# Side-chain swaps in an antibody against a Shigella ferredoxin

The target is the ferredoxin subunit of 3-phenylpropionate/cinnamic acid dioxygenase from Shigella flexneri. Its site spans strands and loops, mixing many acidic side chains with hydrophobic patches.

Target sequence: MNRIYACPVADVPEGEALRIDTSPVIALFNVGGEFYAINDRCSHGNASMSEGYLEDDATVECPLHAASFCLKTGKALCLPATDPLTTYPVHVEGGDIFIDLPEAQP

Starting antibody Fv: VH: EVQLVQSGAEVKKPGESLKISCKGSGYTYTNNYIGWVRQMPGKGLEWMGMINPNSGTARYSPSFQGQVTISADKSITTAYLQWSSLKASDTAMYYCARQSKRRSEDLYGPWGQGTLVTVSS VL: DIVMTQTPLSSPVTLGQPASISCRSSQSLVNYKFNRHLSWLQQRPGQPPRLLIYKASKRASGVPDRFSGSGAGTDFTLKISRVEAEDVGVYYCMQDLIYPHTFGGGTKVEIK

Predicted complex (target, then binder):
């Protein structure tokens, strides 16, 4: 796991999402002042999860197929999704956000 | 109060380019999508697509993919709909509408006043 | 794409009498939390669309209580309890569950 710089905290206000163009591509969410990072690619299709509907209970809904996922665990909450999304540890240090990603494969 | 104000009517010839605008106020601009809707003369409503003004990411209805460009400038809270080469069949009323990114809110509205685009030789 | 079918196409009504508009979707508009992703829009002559009802039954701000929405799954209804002259126009249902968002074909309400 490599800790990478994602963005300033100010770039992800409450209720917002931001795509971080890393490998893998990350969707970063702010829900109630808590930050969550998941794989940006919906597990059942080609949707960007950073462009989904965010809810107060830390769930995100894919706008293409209405699949929903828990941001805390990555768990698929309804059909058509069955496979979870990968979650990544998020660290807030001062005014900046960092994410733990797996090391790149050669 | 939440408002969407669109640019004025346009009279164009086939082959010309055009960019029309939709300026939002009275709400948190980056917490909302802006959608574009076409209404051909005497016809119903057609969803053309939307934009996330924070990310700049647009999504299009299949019928409009490659036909128009949707963009936004969040610094002036303005979304745009753009044609590189107008056709007579582009003659229509064009509306913008706010859509909430949050399912807990009313998801659709307000609407802009409309921009009439007339394309004729 | 979710197909939205409205009936009737035209609804001439006597002032003060009720009107009822039906909308059917080609698939359920209800998500796993039981939210109903169906809206009703009003378009008065020469005006832009206006949100009346969202989440199938919730009135938008400033909408009179003579407008009500109901339904579940694929079957939805907009009712106007007592039609007034200002209610003349075209009414559209719309789904925002999935992209592309889609509209019904419209129902014209007019005074006979």
């Amino acid at each position: 796991m490599n800790r990478i710089y994602a963005c300033p905290v100010a770039d992800v206000p409450e209720g917002e999402a931001l795509r971080i163009d890393t490998s893998p591509v990350i969707a970063l969410f702010n829900v109630g002042g808590e930050f969550y990072a998941i794989n940006d690619r919906c597990s059942h299709g080609n949707a960007s999860m950073s462009e989904g509907y965010l809810e107060d209970d830390a769930t995100v809904e894919c706008p293409l197929h209405a699949a929903s996922f828990c941001l805390k665990t990555g768990k698929a909450l309804c059909l058509p999704a069955t496979d979870p999304l990968t979650t990544y540890p998020v660290h807030v240090e001062g005014g900046d956000i960092f994410i733990d990603l797996p090391e790149a494969q050669p | 109060e939440v408002q969407l104000v669109q640019s004025g009517a346009e009279v164009k010839k086939p082959g010309e380019s055009l960019k029309i605008s939709c300026k939002g106020s009275g709400y948190t601009y980056t917490n909302n999508y802006i959608g574009w809707v076409r209404q051909m003369p005497g016809k119903g409503l057609e969803w053309m697509g939307m934009i996330n003004p924070n990310s700049g990411t647009a999504r299009y209805s299949p019928s409009f993919q490659g036909q128009v460009t949707i963009s936004a400038d969040k610094s002036i809270t303005t979304a745009y709909l753009q044609w590189s080469s107008l056709k007579a069949s582009d003659t229509a009323m064009y509306y913008c509408a706010r859509q909430s990114k949050r399912r807990s809110e009313d998801l659709y509205g307000p609407w802009g006043q409309g921009t009439l685009v007339t394309v004729s030789s | 794409d979710i197909v939205m079918t409205q009936t009737p196409l035209s609804s001439p009504v006597t002032l003060g009498q009720p009107a009822s508009i039906s909308c059917r979707s080609s698939q359920s508009l209800v998500n796993y939390k039981f939210n109903r992703h169906l809206s009703w829009l009003q378009q008065r002559p020469g005006q832009p669309p206006r949100l009346l009802i969202y989440k199938a039954s919730k009135r938008a701000s400033g909408v009179p209580d003579r407008f009500s929405g109901s339904g579940a799954g694929t079957d939805f209804t907009l009712k106007i309890s007592r039609v007034e002259a200002e209610d003349v126009g075209v009414y559209y249902c719309m789904q925002d569950l999935i992209y592309p968002h889609t509209f019904g074909g419209g129902t014209k309400v007019e005074i006979k």

Numbering is sequential along each chain, and antibody residues are marked heavy or light. Each design is compared with the template, the best design so far. All structures, gains, losses and ties are computed estimates rather than measurements.

## Light Y99W

Problem: Light Y99, in CDR-L3, touches target P63 and L64 and shares a backbone hydrogen bond with P63. How does tryptophan compare?

Solution: The design ranks about level, and the template stays. Tryptophan loses target L64 but keeps the backbone bond, which needs no particular ring.

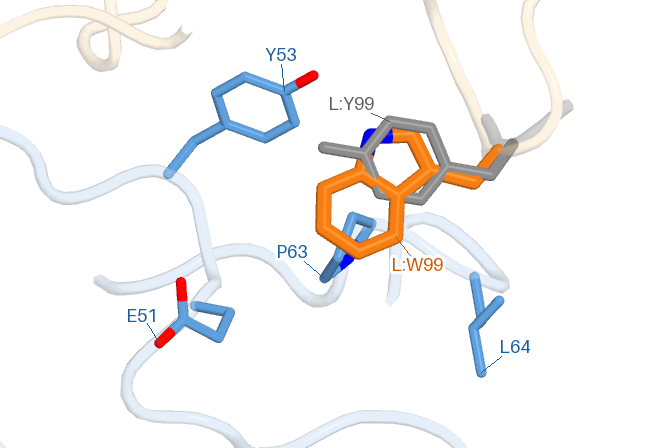
Light Y99W, with the old side chain gray, the new one orange, and target E51, Y53, P63 and L64 blue. In every panel, a dashed line is a polar contact in that particular model; a bond that most other predictions lack is treated as absent in the text.

## Heavy R59F

Problem: Heavy R59, in CDR-H2, rests against target L64. What does phenylalanine do here?

Solution: It ranks higher, and this design becomes the template. The ring lies against target E51 instead. An uncharged group may suit this spot near a hydrophobic loop, though the contacts alone do not explain the gain.

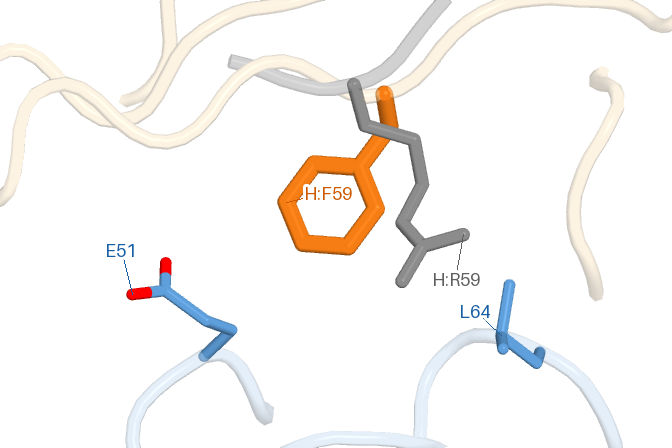
Heavy R59F with target E51 and L64.

## Light K58N and Y99E

Problem: Light K58, in CDR-L2, has no lasting target contact, while light Y99 meets target P63 and L64. What follows from swapping both?

Solution: Predicted binding is essentially unchanged, and neither swap is kept. Light N58 stays off the target, and light E99 preserves the tyrosine's contacts, suggesting that the ring is dispensable.

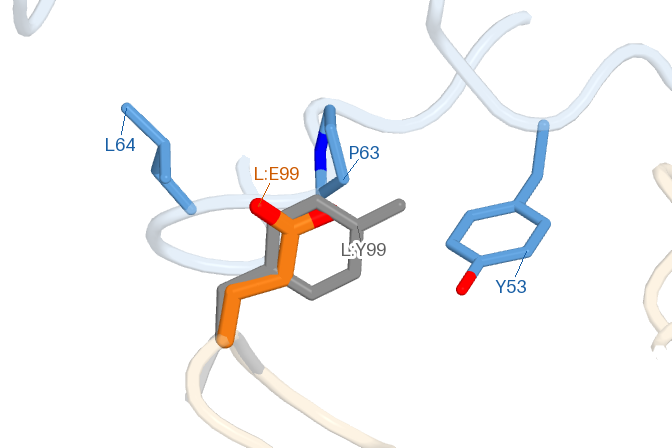
Light Y99E with target Y53, P63 and L64.

## Heavy Y33R and S104N

Problem: Heavy Y33, in CDR-H1, hydrogen-bonds to the backbone of target E51 and G52 and touches Y53. Heavy S104, in CDR-H3, grazes target E55. How do arginine and asparagine fare?

Solution: The pair comes out slightly ahead in the prediction and joins the template. Heavy R33 keeps the backbone bonds, heavy N104 brushes target E55 and D56, and heavy F59 shifts to target L64. Positive charge plausibly suits this acidic site, but this design does not separate the swaps.

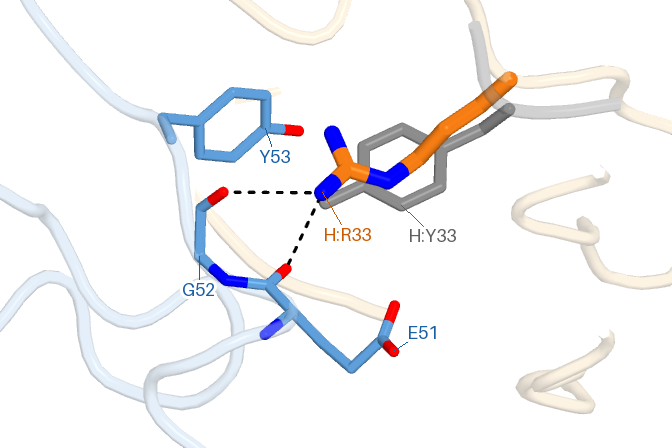
Heavy Y33R with target E51, G52 and Y53.

## Heavy N54T and R102F

Problem: Heavy N54, in CDR-H2, skims target E16 and A17. Heavy R102, in CDR-H3, forms a salt bridge with target D56. What do threonine and phenylalanine bring?

Solution: Predicted binding is weaker, so both are dropped. Heavy T54 hydrogen-bonds to target E16, and heavy F102 lies against target G15 and L54. The lost salt bridge may outweigh these additions, although either swap could be responsible.

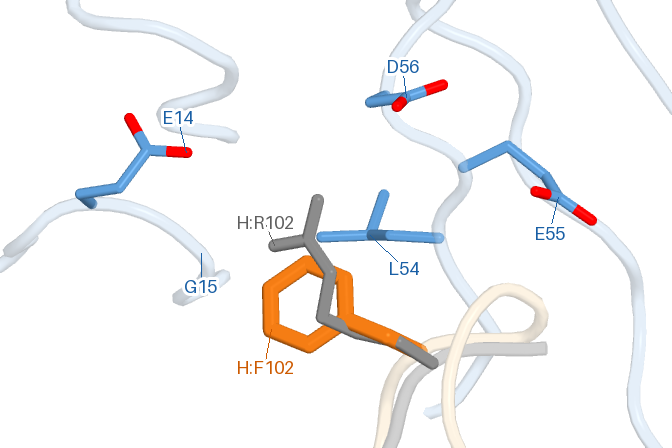
Heavy R102F with target G15, L54 and D56.

## Light D96T

Problem: Light D96, in CDR-L3, only just reaches target Y53. Does threonine change the ranking?

Solution: The result is a near tie, leaving the template in place. Light T96 is just as marginal, perhaps too peripheral for the removed charge to matter.

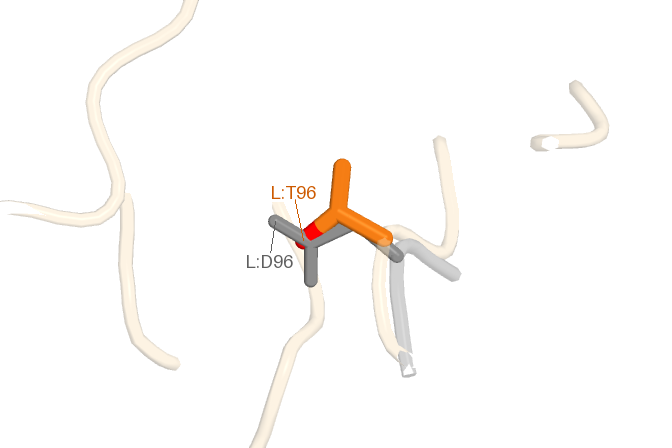
Close-up of light D96T.

## Heavy R33Y and light Y99E

Problem: Heavy R33 bonds to the backbone of target E51 and G52, and light Y99 touches target P63 and L64. Where does this double swap rank?

Solution: It ranks lower and is set aside. Heavy Y33 touches target Y53 but lacks the G52 bond, while light E99 keeps its backbone bond. Since light Y99E is tolerated in an earlier pairing, losing the arginine is the likelier cause.

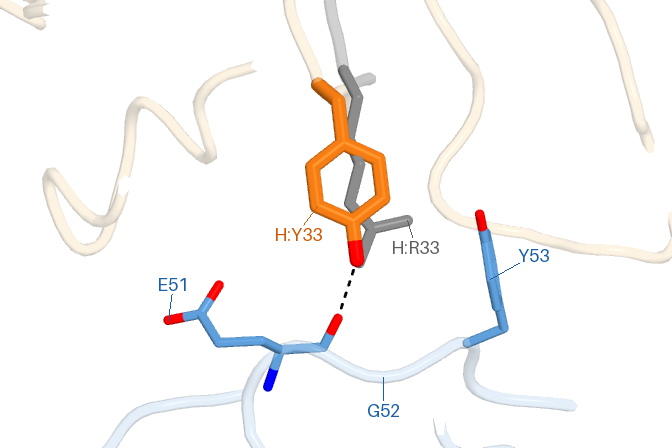
Heavy R33Y with target E51, G52 and Y53.

## Light Y32T and Y99I

Problem: Light Y32, in CDR-L1, hydrogen-bonds to target T59 and covers S68, L77 and C78. Light Y99 sits against target P63 and L64. How do smaller, branched residues compare?

Solution: The design is predicted to bind worse, and the template stands. Light T32 misses target T59 and L77, while light I99 keeps its neighbors but moves its backbone bond to target L64. Threonine's shorter reach is a plausible cause, though neither swap is isolated.

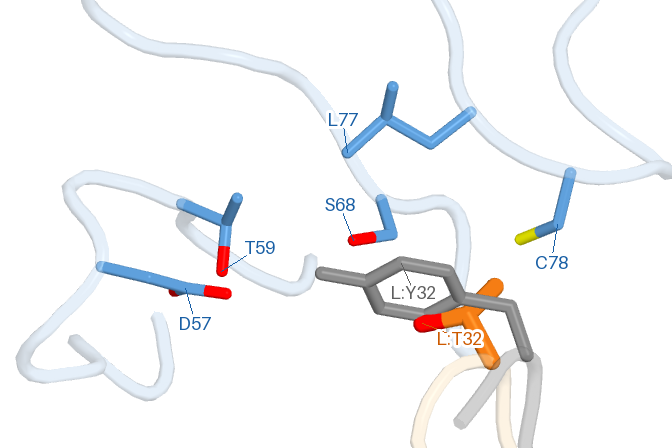
Light Y32T with target T59, S68, L77 and C78.

## Heavy S55Q

Problem: Heavy S55, in CDR-H2, hydrogen-bonds to target E51. What happens with the longer glutamine?

Solution: Predicted binding is slightly stronger, and the swap enters the template. Glutamine keeps the bond to target E51, touches L18, and bonds to S50 and the R19 backbone. Heavy R33 trades its target G52 bond for a salt bridge with E51. The extra length probably brings the polar tip within reach of more partners.

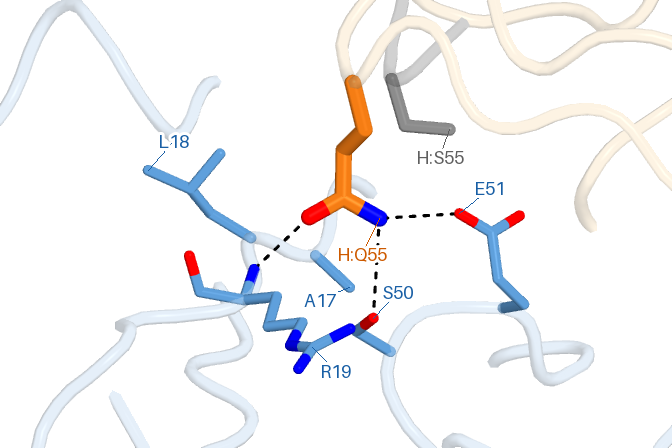
Heavy S55Q with target L18, R19, S50 and E51.

## Heavy Y29S and N104S

Problem: Heavy Y29, in CDR-H1, makes no consistent target contact, and heavy N104 now hydrogen-bonds to target D56. What does serine at both positions do?

Solution: The ranking hardly moves, and neither swap carries forward. Heavy S29 stays clear of the target and heavy S104 merely grazes target E55, so the D56 hydrogen bond seems to contribute little.

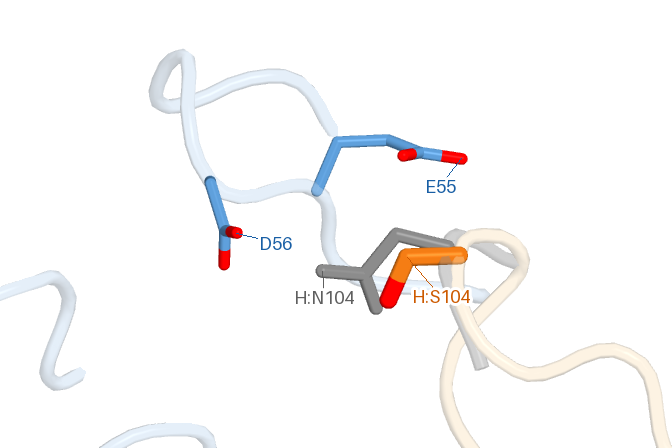
Heavy N104S with target E55 and D56.

## Heavy R33Y and S100N

Problem: Heavy R33 holds target E51 through a salt bridge and a bond to its backbone. Heavy S100, in CDR-H3, brushes target Y53. How does this pair of swaps fare?

Solution: It comes out behind in the prediction and is dropped. Heavy Y33 keeps the backbone bond but cannot form the salt bridge, and heavy N100 remains marginal. This again suggests that the arginine matters.

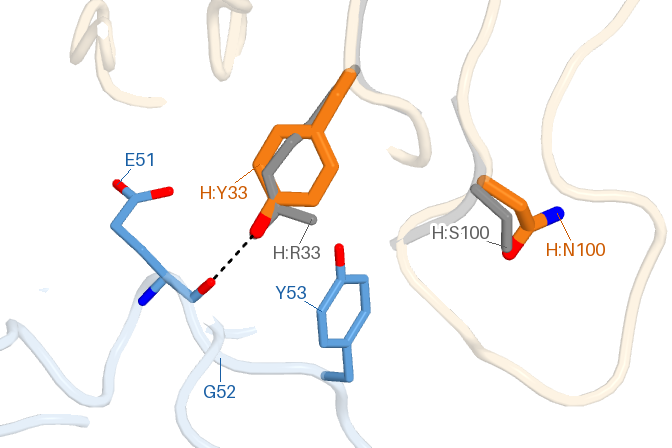
Heavy R33Y and S100N with target E51, G52 and Y53.

## Heavy S100L

Problem: Heavy S100 makes only glancing contact with target Y53. What does a bulkier leucine change?

Solution: The design is predicted to bind about as well, and the template stays. Leucine also scarcely reaches target Y53, so its bulk apparently goes unused. Heavy R33 loses its salt bridge here, a caution against crediting that contact alone for arginine's apparent value.

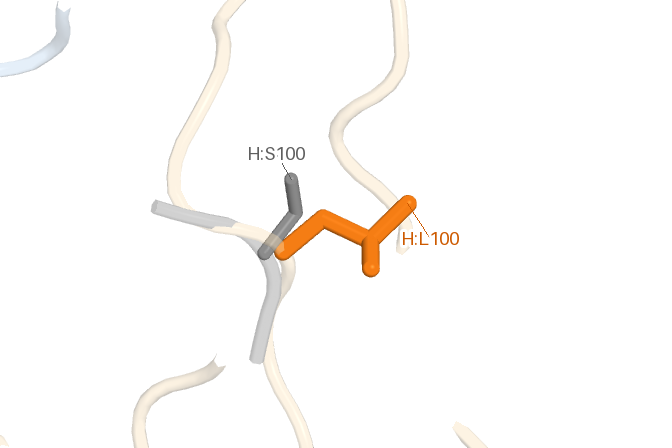
Close-up of heavy S100L.

## Light Y99F

Problem: Light Y99 lies against target P63 and L64, with a backbone bond to P63. What if its hydroxyl is removed?

Solution: The design ranks roughly even and is not adopted. Phenylalanine retains these contacts, so the hydroxyl appears unnecessary.

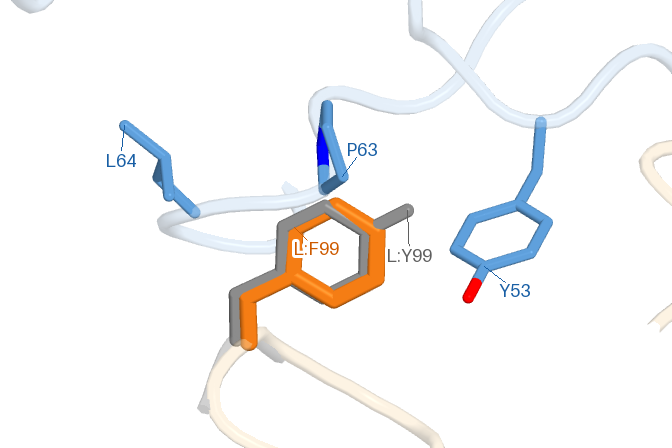
Light Y99F with target Y53, P63 and L64.

## Heavy Q55Y

Problem: Heavy Q55 touches target L18 and bonds to R19, S50 and E51. How does tyrosine compare?

Solution: Predicted binding is far weaker, and glutamine stays. Tyrosine still touches target L18 and bonds to the D11 backbone, but loses glutamine's hydrogen bonds. Target E51 also loses its contacts with heavy N52 and its salt bridge with heavy R33. The large ring probably disrupts this polar network.

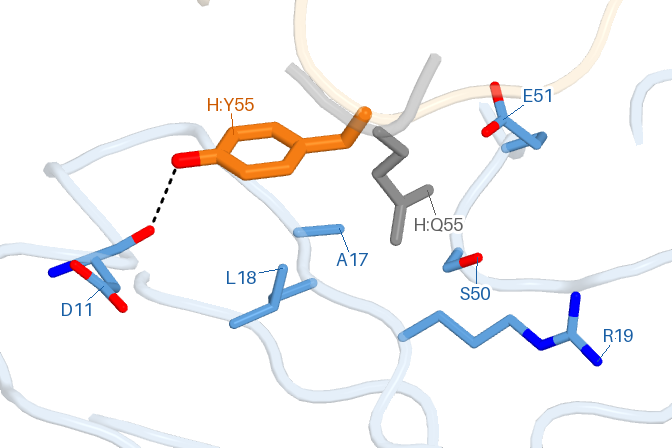
Heavy Q55Y with target D11, L18, R19, S50 and E51.

## What this target wants from a binder

The best design overall carries heavy Y33R, S55Q, R59F and S104N. It ranks far higher than the start, with moderate confidence in its predicted interface.

Final sequence: VH: EVQLVQSGAEVKKPGESLKISCKGSGYTYTNNRIGWVRQMPGKGLEWMGMINPNQGTAFYSPSFQGQVTISADKSITTAYLQWSSLKASDTAMYYCARQSKRRNEDLYGPWGQGTLVTVSS VL: DIVMTQTPLSSPVTLGQPASISCRSSQSLVNYKFNRHLSWLQQRPGQPPRLLIYKASKRASGVPDRFSGSGAGTDFTLKISRVEAEDVGVYYCMQDLIYPHTFGGGTKVEIK

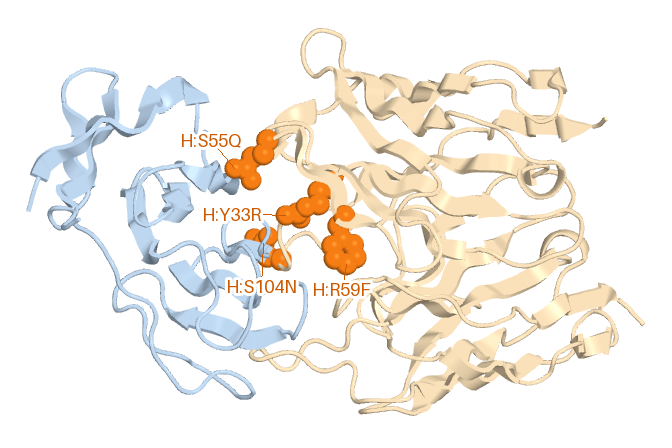
The final complex, with the target pale blue, the binder pale orange, and side chains that differ from the start as orange spheres.

The predictions favor positive and hydrogen-bonding side chains facing the target's acids. Heavy R33, N52, Q55 and T57 surround target E51. Salt bridges also join heavy K101 to target E16, heavy R102 to target E14 and D56, heavy R103 to target E61, and light K33 to target D57.

At the hydrophobic patches, they favor phenylalanine over arginine at heavy 59, beside target L64, and probably a large ring at light 32, over target L77 and C78. Light L97, I98 and Y99 cover target P63 through A66. Light 99 bonds through its backbone and tolerates several side chains, while swaps at light 96 and heavy 100 bring no predicted gain.

The predictions argue most clearly against tyrosine at heavy 55, where a flexible amide ranks best. On the less direct evidence of paired swaps, they also discourage replacing the arginines at heavy 33 and 102 with aromatic residues, or shrinking light Y32.